Engineer: The target is PilV, the shufflon-system conjugative pilus tip adhesin from Gammaproteobacteria, possibly just one domain of it: GGTPYPVKALIQMAKDITAGLGGYIQDGKTATGALRSWSVALSNYGAKSGNGHIAVLLSTDELSGAAEDTDRLYRFQVNGRPDLNKRHTAIDMGSNNLNNVGAVNAQTGNFSGNVNGVNGTFSGQVKGNSGNFDVNVTAGGDIRSNNGWLITRNSKGWLNETHGGGFYMSDGS

The starting design is a 72-residue minibinder: MKYFLIEVQIGKGKKVSENLKLSKSLSKKEKKLARKVVKKLYKKLAKIKNKLFANEDDDGDAILRFEVYKEQ

The two are predicted to dock like this:
């Protein structure tokens, strides 16, 4: 345990560090990027000689960014880790679209604009200022008009199709 | 613009552990950030080490020693 890796192996490890930030120290004086994109003298940092070590060079901004939690919502499923695909706080879309949704499974919805669709099924009440239906209205109970007419057109009237039905008018007392 | 140098000593061995030394030149805020970065870098380096050197037969302890310096 603790035997150093040869410098060639350390260079390979340094190349696997993201964005060329990884480097190595070979001469005890200089830290060099594995892709040769940067080089600094160790004396500029008050650093001890570190022959055969890996080096990472970060600006102040890169240090802050690298320290931040990059725990983002994963796009791909990871076996045994459903928490990585789960939101733990609300999403603010910033007034931008949510596109290409297969299904929405939600407890409530609040829409200030139009809702367009094919079919609607509601176990409770539908309430609105008006309704416009191109074909039929079928009700299992009463149809009530509190303050208006029931109007037919095109030579149609009222049809009572089954037995025992009719019109009832109470007196206006 | 100031830079920070993270020097990492890595040795052979399958039982990987972490050791961290922070230069006195780092502020309290910079030390806090550096600890977070080193924790993430340790996880990456342990993974890379195991991937690249899977045939390693040294069953001993390997201490990944991190030293963090600020440009003077």
């Amino acid at each position: 345990g603790g035997t150093p890796y040869p410098v060639k192996a350390l260079i390979q490890m340094a190349k696997d560090i993201t964005a060329g930030l990884g480097g190595y120290i070979q001469d005890g004086k200089t830290a060099t990027g594995a892709l040769r994109s940067w080089s600094v003298a160790l004396s500029n940092y008050g650093a001890k000689s570190g022959n055969g070590h890996i080096a990472v060079l970060l600006s102040t901004d890169e240090l802050s960014g690298a320290a931040e939690d990059t725990d983002r919502l994963y796009r791909f499923q990871v076996n045994g880790r459903p928490d990585l695909n789960k939101r733990h706080t609300a999403i603010d879309m910033g007034s931008n679209n949510l596109n290409n949704v297969g299904a929405v499974n939600a407890q409530t919805g609040n829409f200030s604009g139009n809702v367009n669709g094919v079919n609607g099924t509601f176990s409770g009440q539908v309430k609105g200022n008006s309704g416009n239906f191109d074909v039929n209205v079928t009700a299992g109970g009463d149809i009530r008009s509190n303050n208006g007419w029931l109007i037919t057109r095109n030579s149609k009237g009222w049809l009572n199709e089954t037995h025992g039905g009719g019109f009832y008018m109470s007196d206006g007392s | 613009m100031k830079y920070f140098l993270i020097e990492v000593q890595i040795g052979k061995g399958k039982k990987v552990s972490e050791n961290l030394k922070l230069s006195k030149s780092l502020s309290k805020k910079e030390k806090k950030l550096a600890r977070k970065v080193v924790k993430k870098l340790y996880k990456k380096l342990a993974k890379i080490k195991n991937k690249l050197f899977a045939n390693e037969d040294d069953d001993g302890d390997a201490i990944l020693r991190f030293e963090v310096y600020k440009e003077q």

Where does it sit?

Analyst: Its first strand pairs with the target strand running through Ile54, Val56 and Leu58, while its helix lies across target Met13, Ile17 and Leu63. Its tail reaches target Tyr45. Every structure and every effect on binding here is computed rather than measured.

Engineer: Take the claim that the F4L mutant and the starting design bind about equally. True or false?

Analyst: False; the mutant is predicted to bind worse. Binder Phe4, in the first strand, rests against target Thr60 and Leu63. Leucine keeps the backbone hydrogen bond to Leu58 but no longer reaches Leu63, and the binder helix loses contact with target Ala66 and Ala67. The smaller side chain probably underfills this spot.

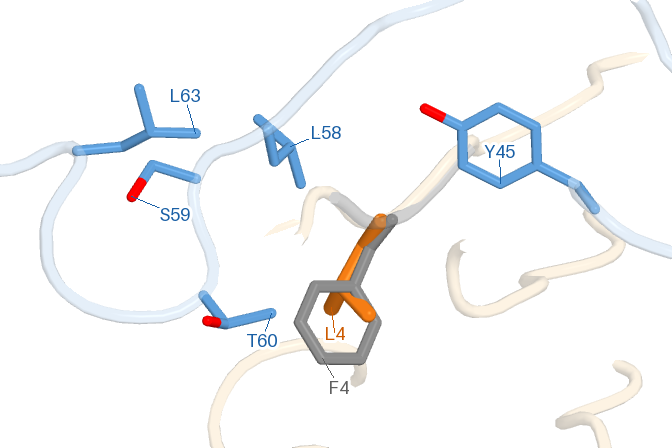
F4L near target Leu58, Thr60 and Leu63, with the old side chain gray, the new one orange and target residues blue. Only one of the repeated predictions is pictured each time, with dashes for its possible hydrogen bonds; the text follows the consensus of the predictions, so the two can differ.

Engineer: What's the binding verdict on E7D?

Analyst: Favorable: stronger predicted binding. Glu7, further along that strand, touches target Ile25 and hydrogen-bonds to His53. Aspartate gives up Ile25 but bonds to both His53 and Ser49, so the shorter side chain seems to place its carboxylate better among these polar groups. This mutant becomes the parent sequence.

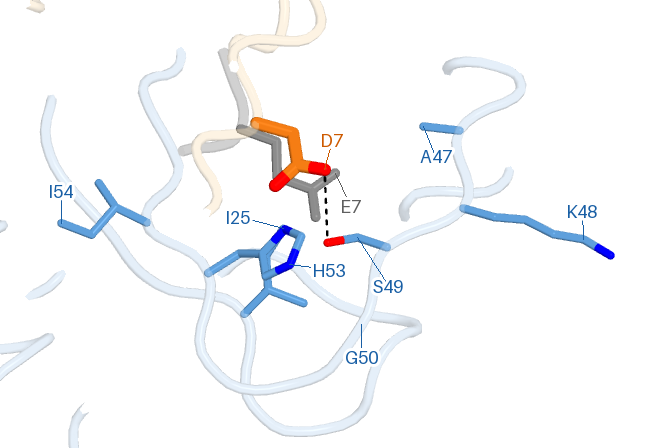
E7D beside target Ile25, Ser49 and His53.

Engineer: Would you expect F4M to loosen the binder's hold?

Analyst: No, the modelled hold tightens, and the pose shifts. Phe4 lies against target Ser59, Thr60 and Leu63, whereas Met4 settles among Ala31, Leu42 and Tyr45. The backbone bond to target Thr60 passes from binder Lys2 to Met1, suggesting that the strand slides by one residue. Flexible, nonpolar methionine plausibly suits this other hydrophobic patch. F4M joins E7D in the parent sequence.

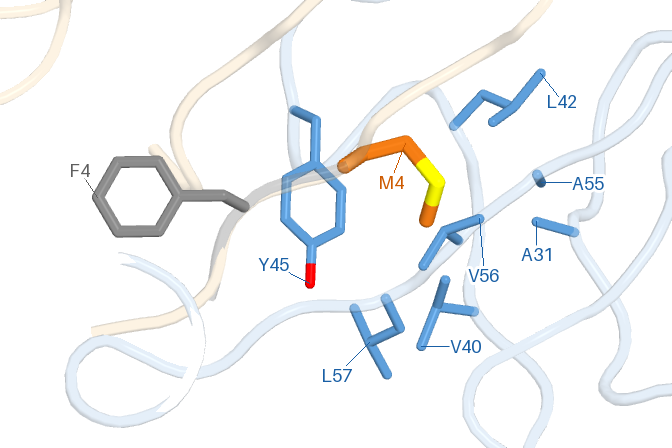
F4M with target Ala31, Leu42 and Tyr45.

Engineer: Is V8A favorable or unfavorable for binding?

Analyst: Strongly unfavorable, by prediction. Binder Val8 now leans on target His53. Ala8 instead pairs its backbone with Ile54 as the pose moves again, and binder Met1 loses its bonds to target Thr60. The strand appears to slip back toward its starting alignment, perhaps because a methyl group is too small to hold it against His53.

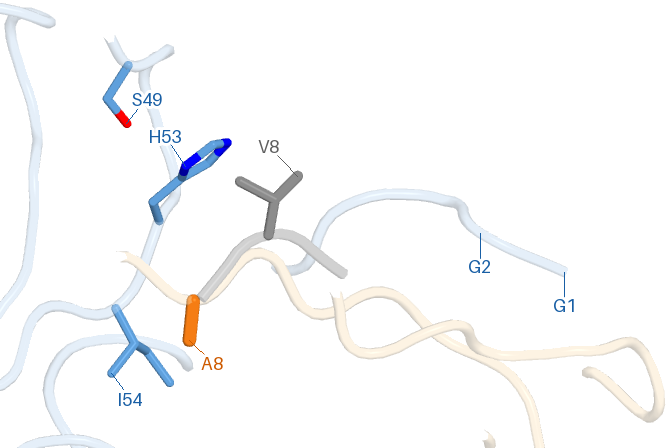
V8A near target His53 and Ile54.

Engineer: Suppose I claim that V8K binds about as well as the parent sequence.

Analyst: False; it is predicted to bind better. Lysine retains valine's contact with target His53, adds Ser49 and hydrogen-bonds to the backbone of Lys48. A long chain with an amine tip seems well suited to reaching that loop. Binder Met1 also trades its bonds to target Thr60 for one to Tyr45, and nestles against Leu21 and Leu57. V8K is carried forward.

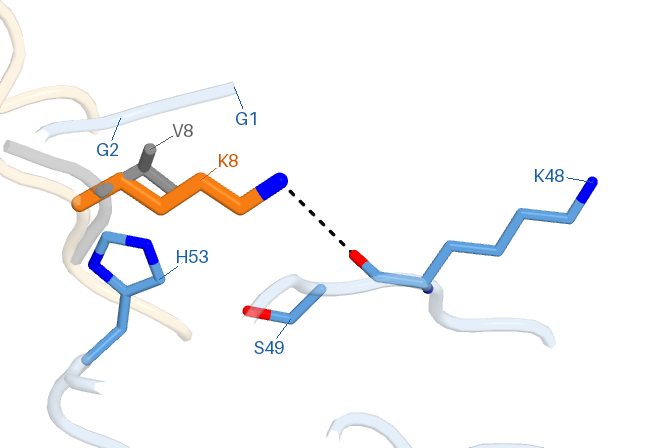
V8K alongside target Lys48, Ser49 and His53.

Engineer: What's the verdict on Q9R?

Analyst: Unfavorable: weaker computed binding. At the end of the binder's first strand, glutamine and arginine both pair through the backbone with target Thr3 and lie against Tyr5. Some helix contacts rearrange, with binder Leu52 leaving target Gln12 and Met13, but the local contacts don't explain the loss.

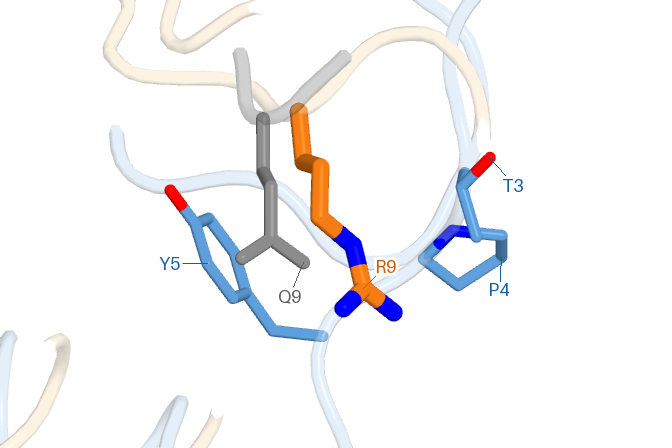
Q9R beside target Thr3 and Tyr5.

Engineer: Would K8Y loosen the hold?

Analyst: Yes, it is expected to. Tyrosine still touches target His53 and picks up Gly1 and Gly2, but gives up lysine's contact with Ser49 and its bond to the Lys48 backbone. Binder Met1 also returns to target Thr60. Lysine's advantage therefore seems to come from its flexible reach and amine, rather than size alone.

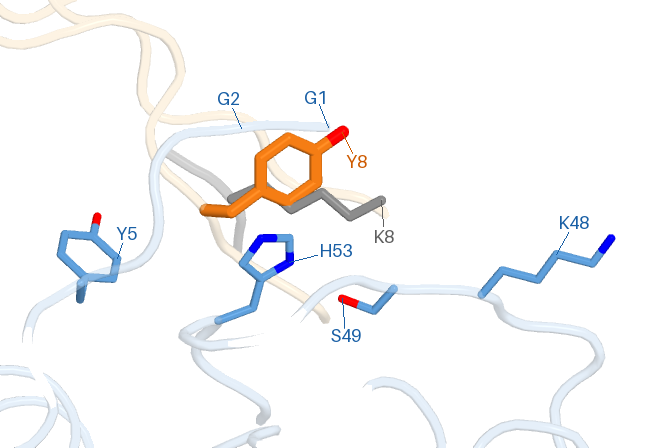
K8Y among target Gly1, Gly2, Lys48, Ser49 and His53.

Engineer: Is K70M favorable or unfavorable?

Analyst: Very unfavorable in the prediction. Lys70, in the binder's third strand, only grazes target Tyr45, yet with methionine there is no reliable bound pose. So slight a contact doesn't account for that. The lysine may matter to the binder's own structure, though this is conjecture.

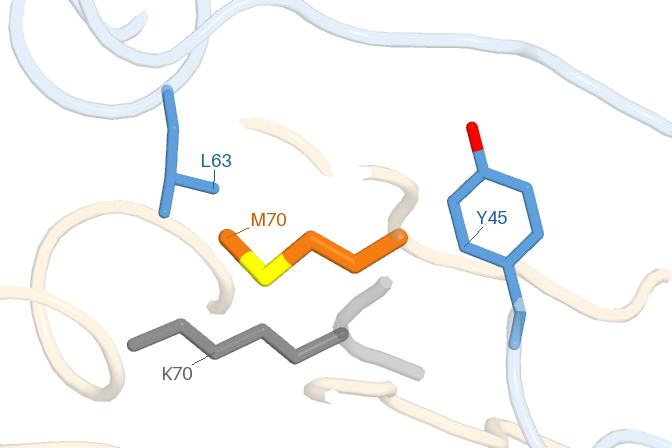
K70M laid onto the parent sequence's pose, near target Tyr45 and Leu63.

Engineer: True or false: F53Y and the parent sequence bind about equally.

Analyst: False; predicted binding is worse. Phe53, on the binder helix, fits against target Tyr5, Pro6 and Ala9. Tyrosine merely brushes the first two and loses Ala9, while neighboring binder Leu52 leaves target Gln12. The added hydroxyl is probably hard to accommodate on this largely nonpolar surface.

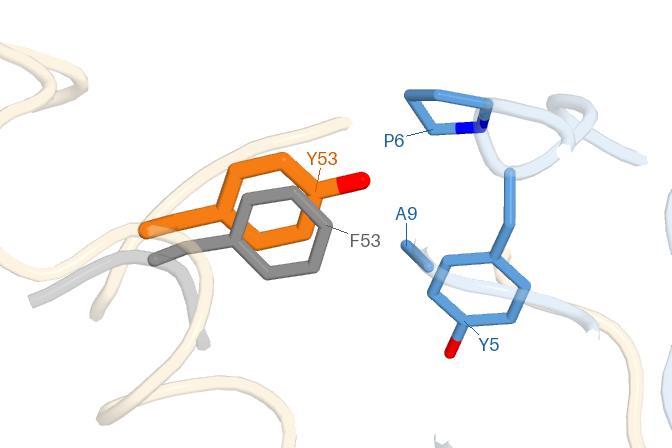
F53Y with target Tyr5, Pro6 and Ala9.

Engineer: How does K49Y fare?

Analyst: Unfavorably, with much weaker predicted binding. Lys49, a helical turn earlier, has only glancing contact with target Tyr5 and Met13, and tyrosine finds no lasting partner. Far away, binder Met1 abandons target Leu21, Tyr45 and Leu57 for Thr60. The ring might disturb how the helix sits, but the local contacts leave the size of the drop unexplained.

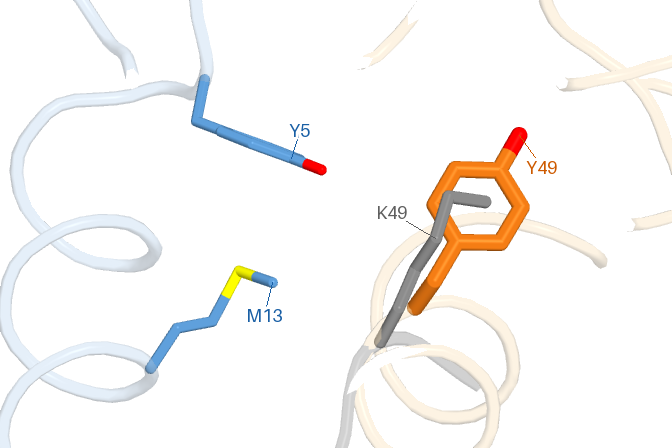
K49Y near target Tyr5 and Met13.

Engineer: Would you expect Q9E to loosen the hold?

Analyst: Yes, the modelled hold loosens greatly. Glutamate gives up glutamine's backbone pairing with target Thr3 and its contact with Tyr5. It lies against Gly2 and Thr3 instead, with a different bond to the Thr3 backbone, and binder Gly11 loses its own bond to that threonine. Since arginine also scores below glutamine, a neutral side chain may suit this position best.

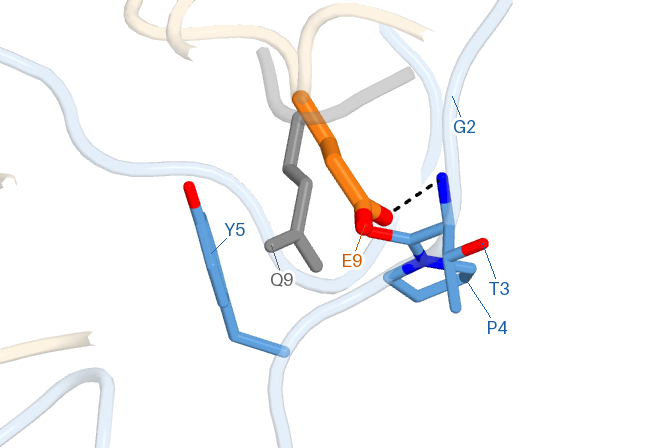
Q9E beside target Gly2, Thr3 and Tyr5.

Engineer: Tell me whether D7A is favorable or unfavorable.

Analyst: Unfavorable, as computed. In the current pose, binder Asp7 pairs with the backbone of target Ile54 and also rests against that residue. Alanine keeps only the pairing, while binder Lys8 and Gly11 lose their bonds to target Lys48 and Thr3. Aspartate may help position this whole stretch of the binder.

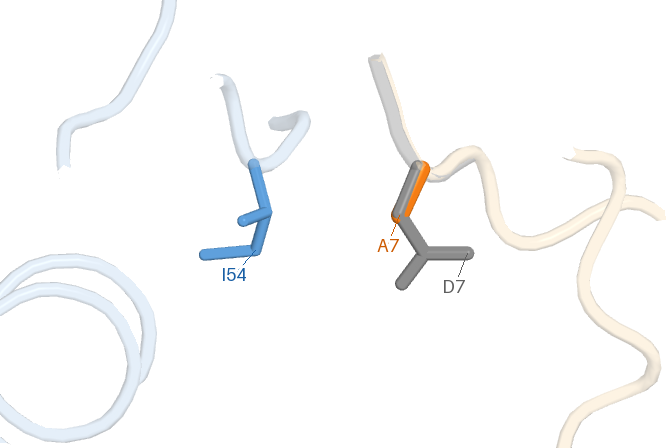
D7A opposite target Ile54.

Engineer: My next claim is that L5M binds about as well as the parent sequence.

Analyst: False; it is predicted to bind worse. Binder Leu5, in the middle of the paired strand, meets target Val56 through both backbone and side chain. Methionine preserves the hydrogen bonding but loses the packing. Leucine's branched shape probably fits against the valine better than an unbranched chain does.

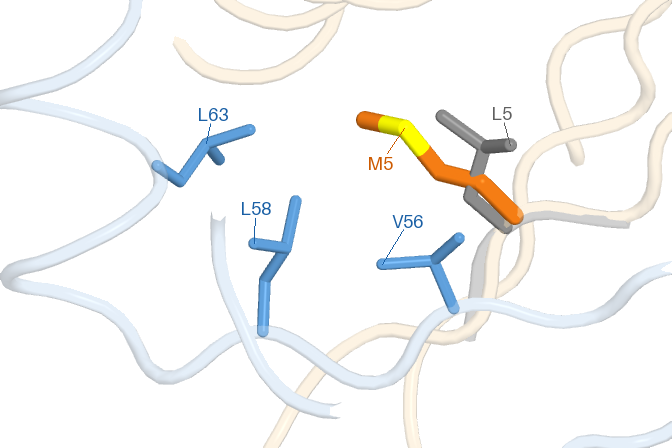
L5M with target Val56, Leu58 and Leu63.

Engineer: What's the binding verdict on M1S?

Analyst: Unfavorable: weaker predicted binding. The binder's first residue covers target Leu21, Leu57, Leu58 and Ser59. Serine retains the backbone bond to Tyr45 but, of those four, touches only Leu57. New bonds from binder Gln9 and Lys49 to target Tyr5 apparently fail to repay the lost hydrophobic contact.

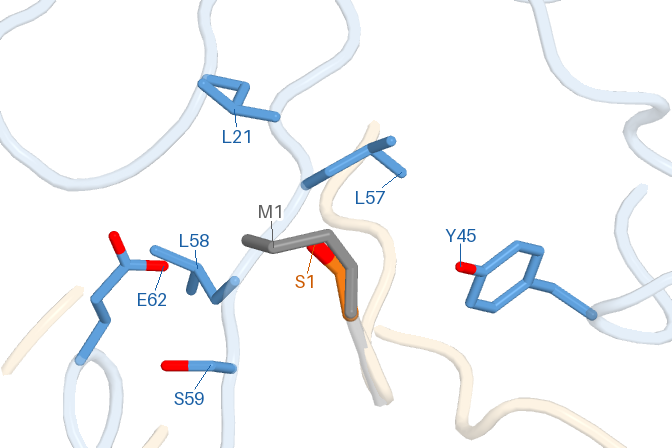
M1S near target Leu21, Tyr45, Leu57, Leu58 and Ser59.

Engineer: Does K40F loosen the hold?

Analyst: Yes, in the prediction it does. Lys40, midway along the binder helix, just skims target Glu68, and phenylalanine just skims Asp69. An acidic loop offers little to a nonpolar ring, which may contribute. Binder Met1 also moves from target Leu21, Tyr45 and Leu57 to Thr60, so the cost may not be local.

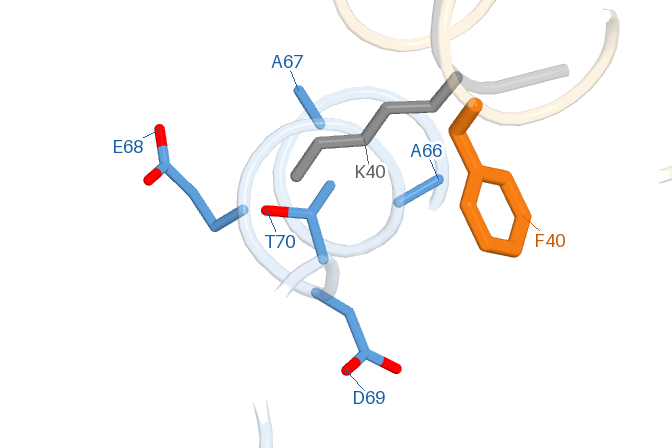
K40F beside target Glu68 and Asp69.

Engineer: Is Y3H favorable or unfavorable?

Analyst: Predicted to be highly unfavorable. Binder Tyr3 pairs with the backbone of target Leu58 and lies against Leu58, Ser59, Thr60 and Leu63, much as Phe4 did before the strand moved. With histidine, no dependable pose emerges. Its smaller, more polar ring likely cannot fill this spot, echoing the loss when leucine replaced phenylalanine there.

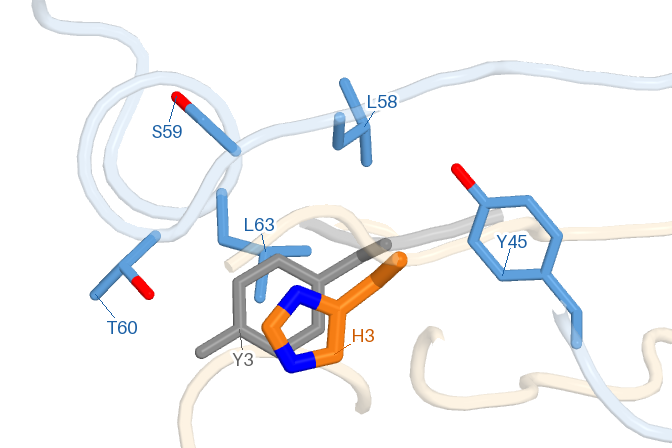
Y3H with target Leu58, Ser59, Thr60 and Leu63.

Engineer: True or false: K40P and the parent sequence bind about equally.

Analyst: False; computed binding is far worse. Lysine's faint contact with target Glu68 disappears, proline makes no stable replacement, and binder Met1 again switches to target Thr60. Proline lacks the backbone NH that a helix needs, so the likelier cause is distortion of the binder helix.

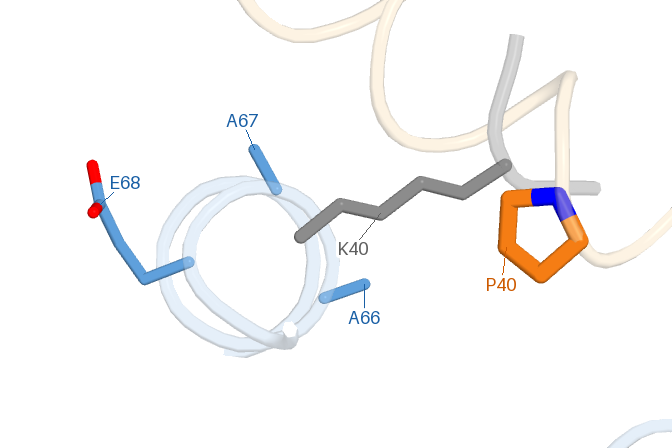
K40P near target Ala66, Ala67 and Glu68.

Engineer: And the verdict on K40R?

Analyst: Indifferent: no real change in predicted binding. Arginine makes no persistent contact with the target, so lysine's light touch on Glu68 seems dispensable. Unlike phenylalanine or proline, arginine preserves a flexible, charged, helix-friendly side chain, which may be all this position needs. The parent sequence keeps Lys40.

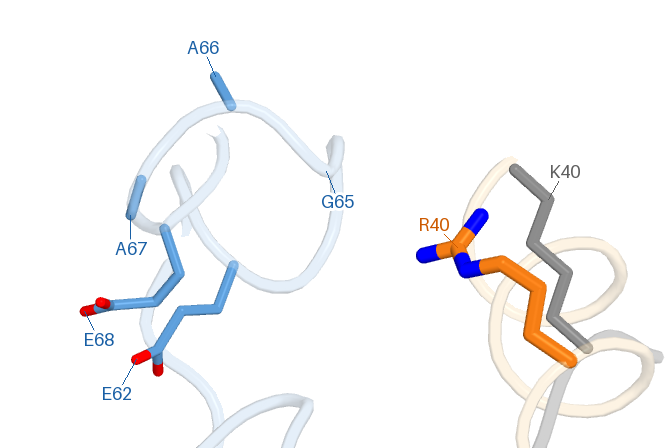
K40R near target Glu62, Ala67 and Glu68.

Engineer: Which design comes out best overall?

Analyst: The one carrying E7D, F4M and V8K, which has a confidently modelled interface and is predicted to bind far better than the start: MKYMLIDKQIGKGKKVSENLKLSKSLSKKEKKLARKVVKKLYKKLAKIKNKLFANEDDDGDAILRFEVYKEQ

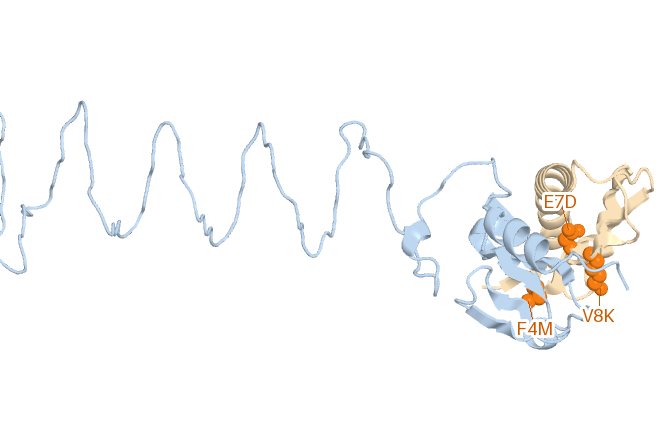
The final complex, with the target pale blue, the binder pale orange and side chains that differ from the start as orange spheres.

Engineer: So what does this target want from a binder?

Analyst: The predictions favor a strand whose positions 3, 5 and 7 pair with target Leu58, Val56 and Ile54. They favor a large aromatic at binder position 3 against target Leu63, branched leucine at 5, and aspartate over alanine at 7. Methionines at 1 and 4 cover the hydrophobic surface around target Leu21, Leu42, Tyr45 and Leu57. At the strand's far end, they favor lysine at 8 to reach the backbone of target Lys48, and neutral glutamine at 9 beside target Thr3 and Tyr5.

On the binder helix, they favor phenylalanine at 53 against target Tyr5, Pro6 and Ala9, and either lysine or arginine at 40. They argue against shrinking the strand's packing residues, charging position 9, adding a hydroxyl at 53 or putting proline in the helix. They also favor keeping binder Lys40, Lys49 and Lys70 free of aromatic or nonpolar replacements, because a residue that hardly meets the target can still be costly to change.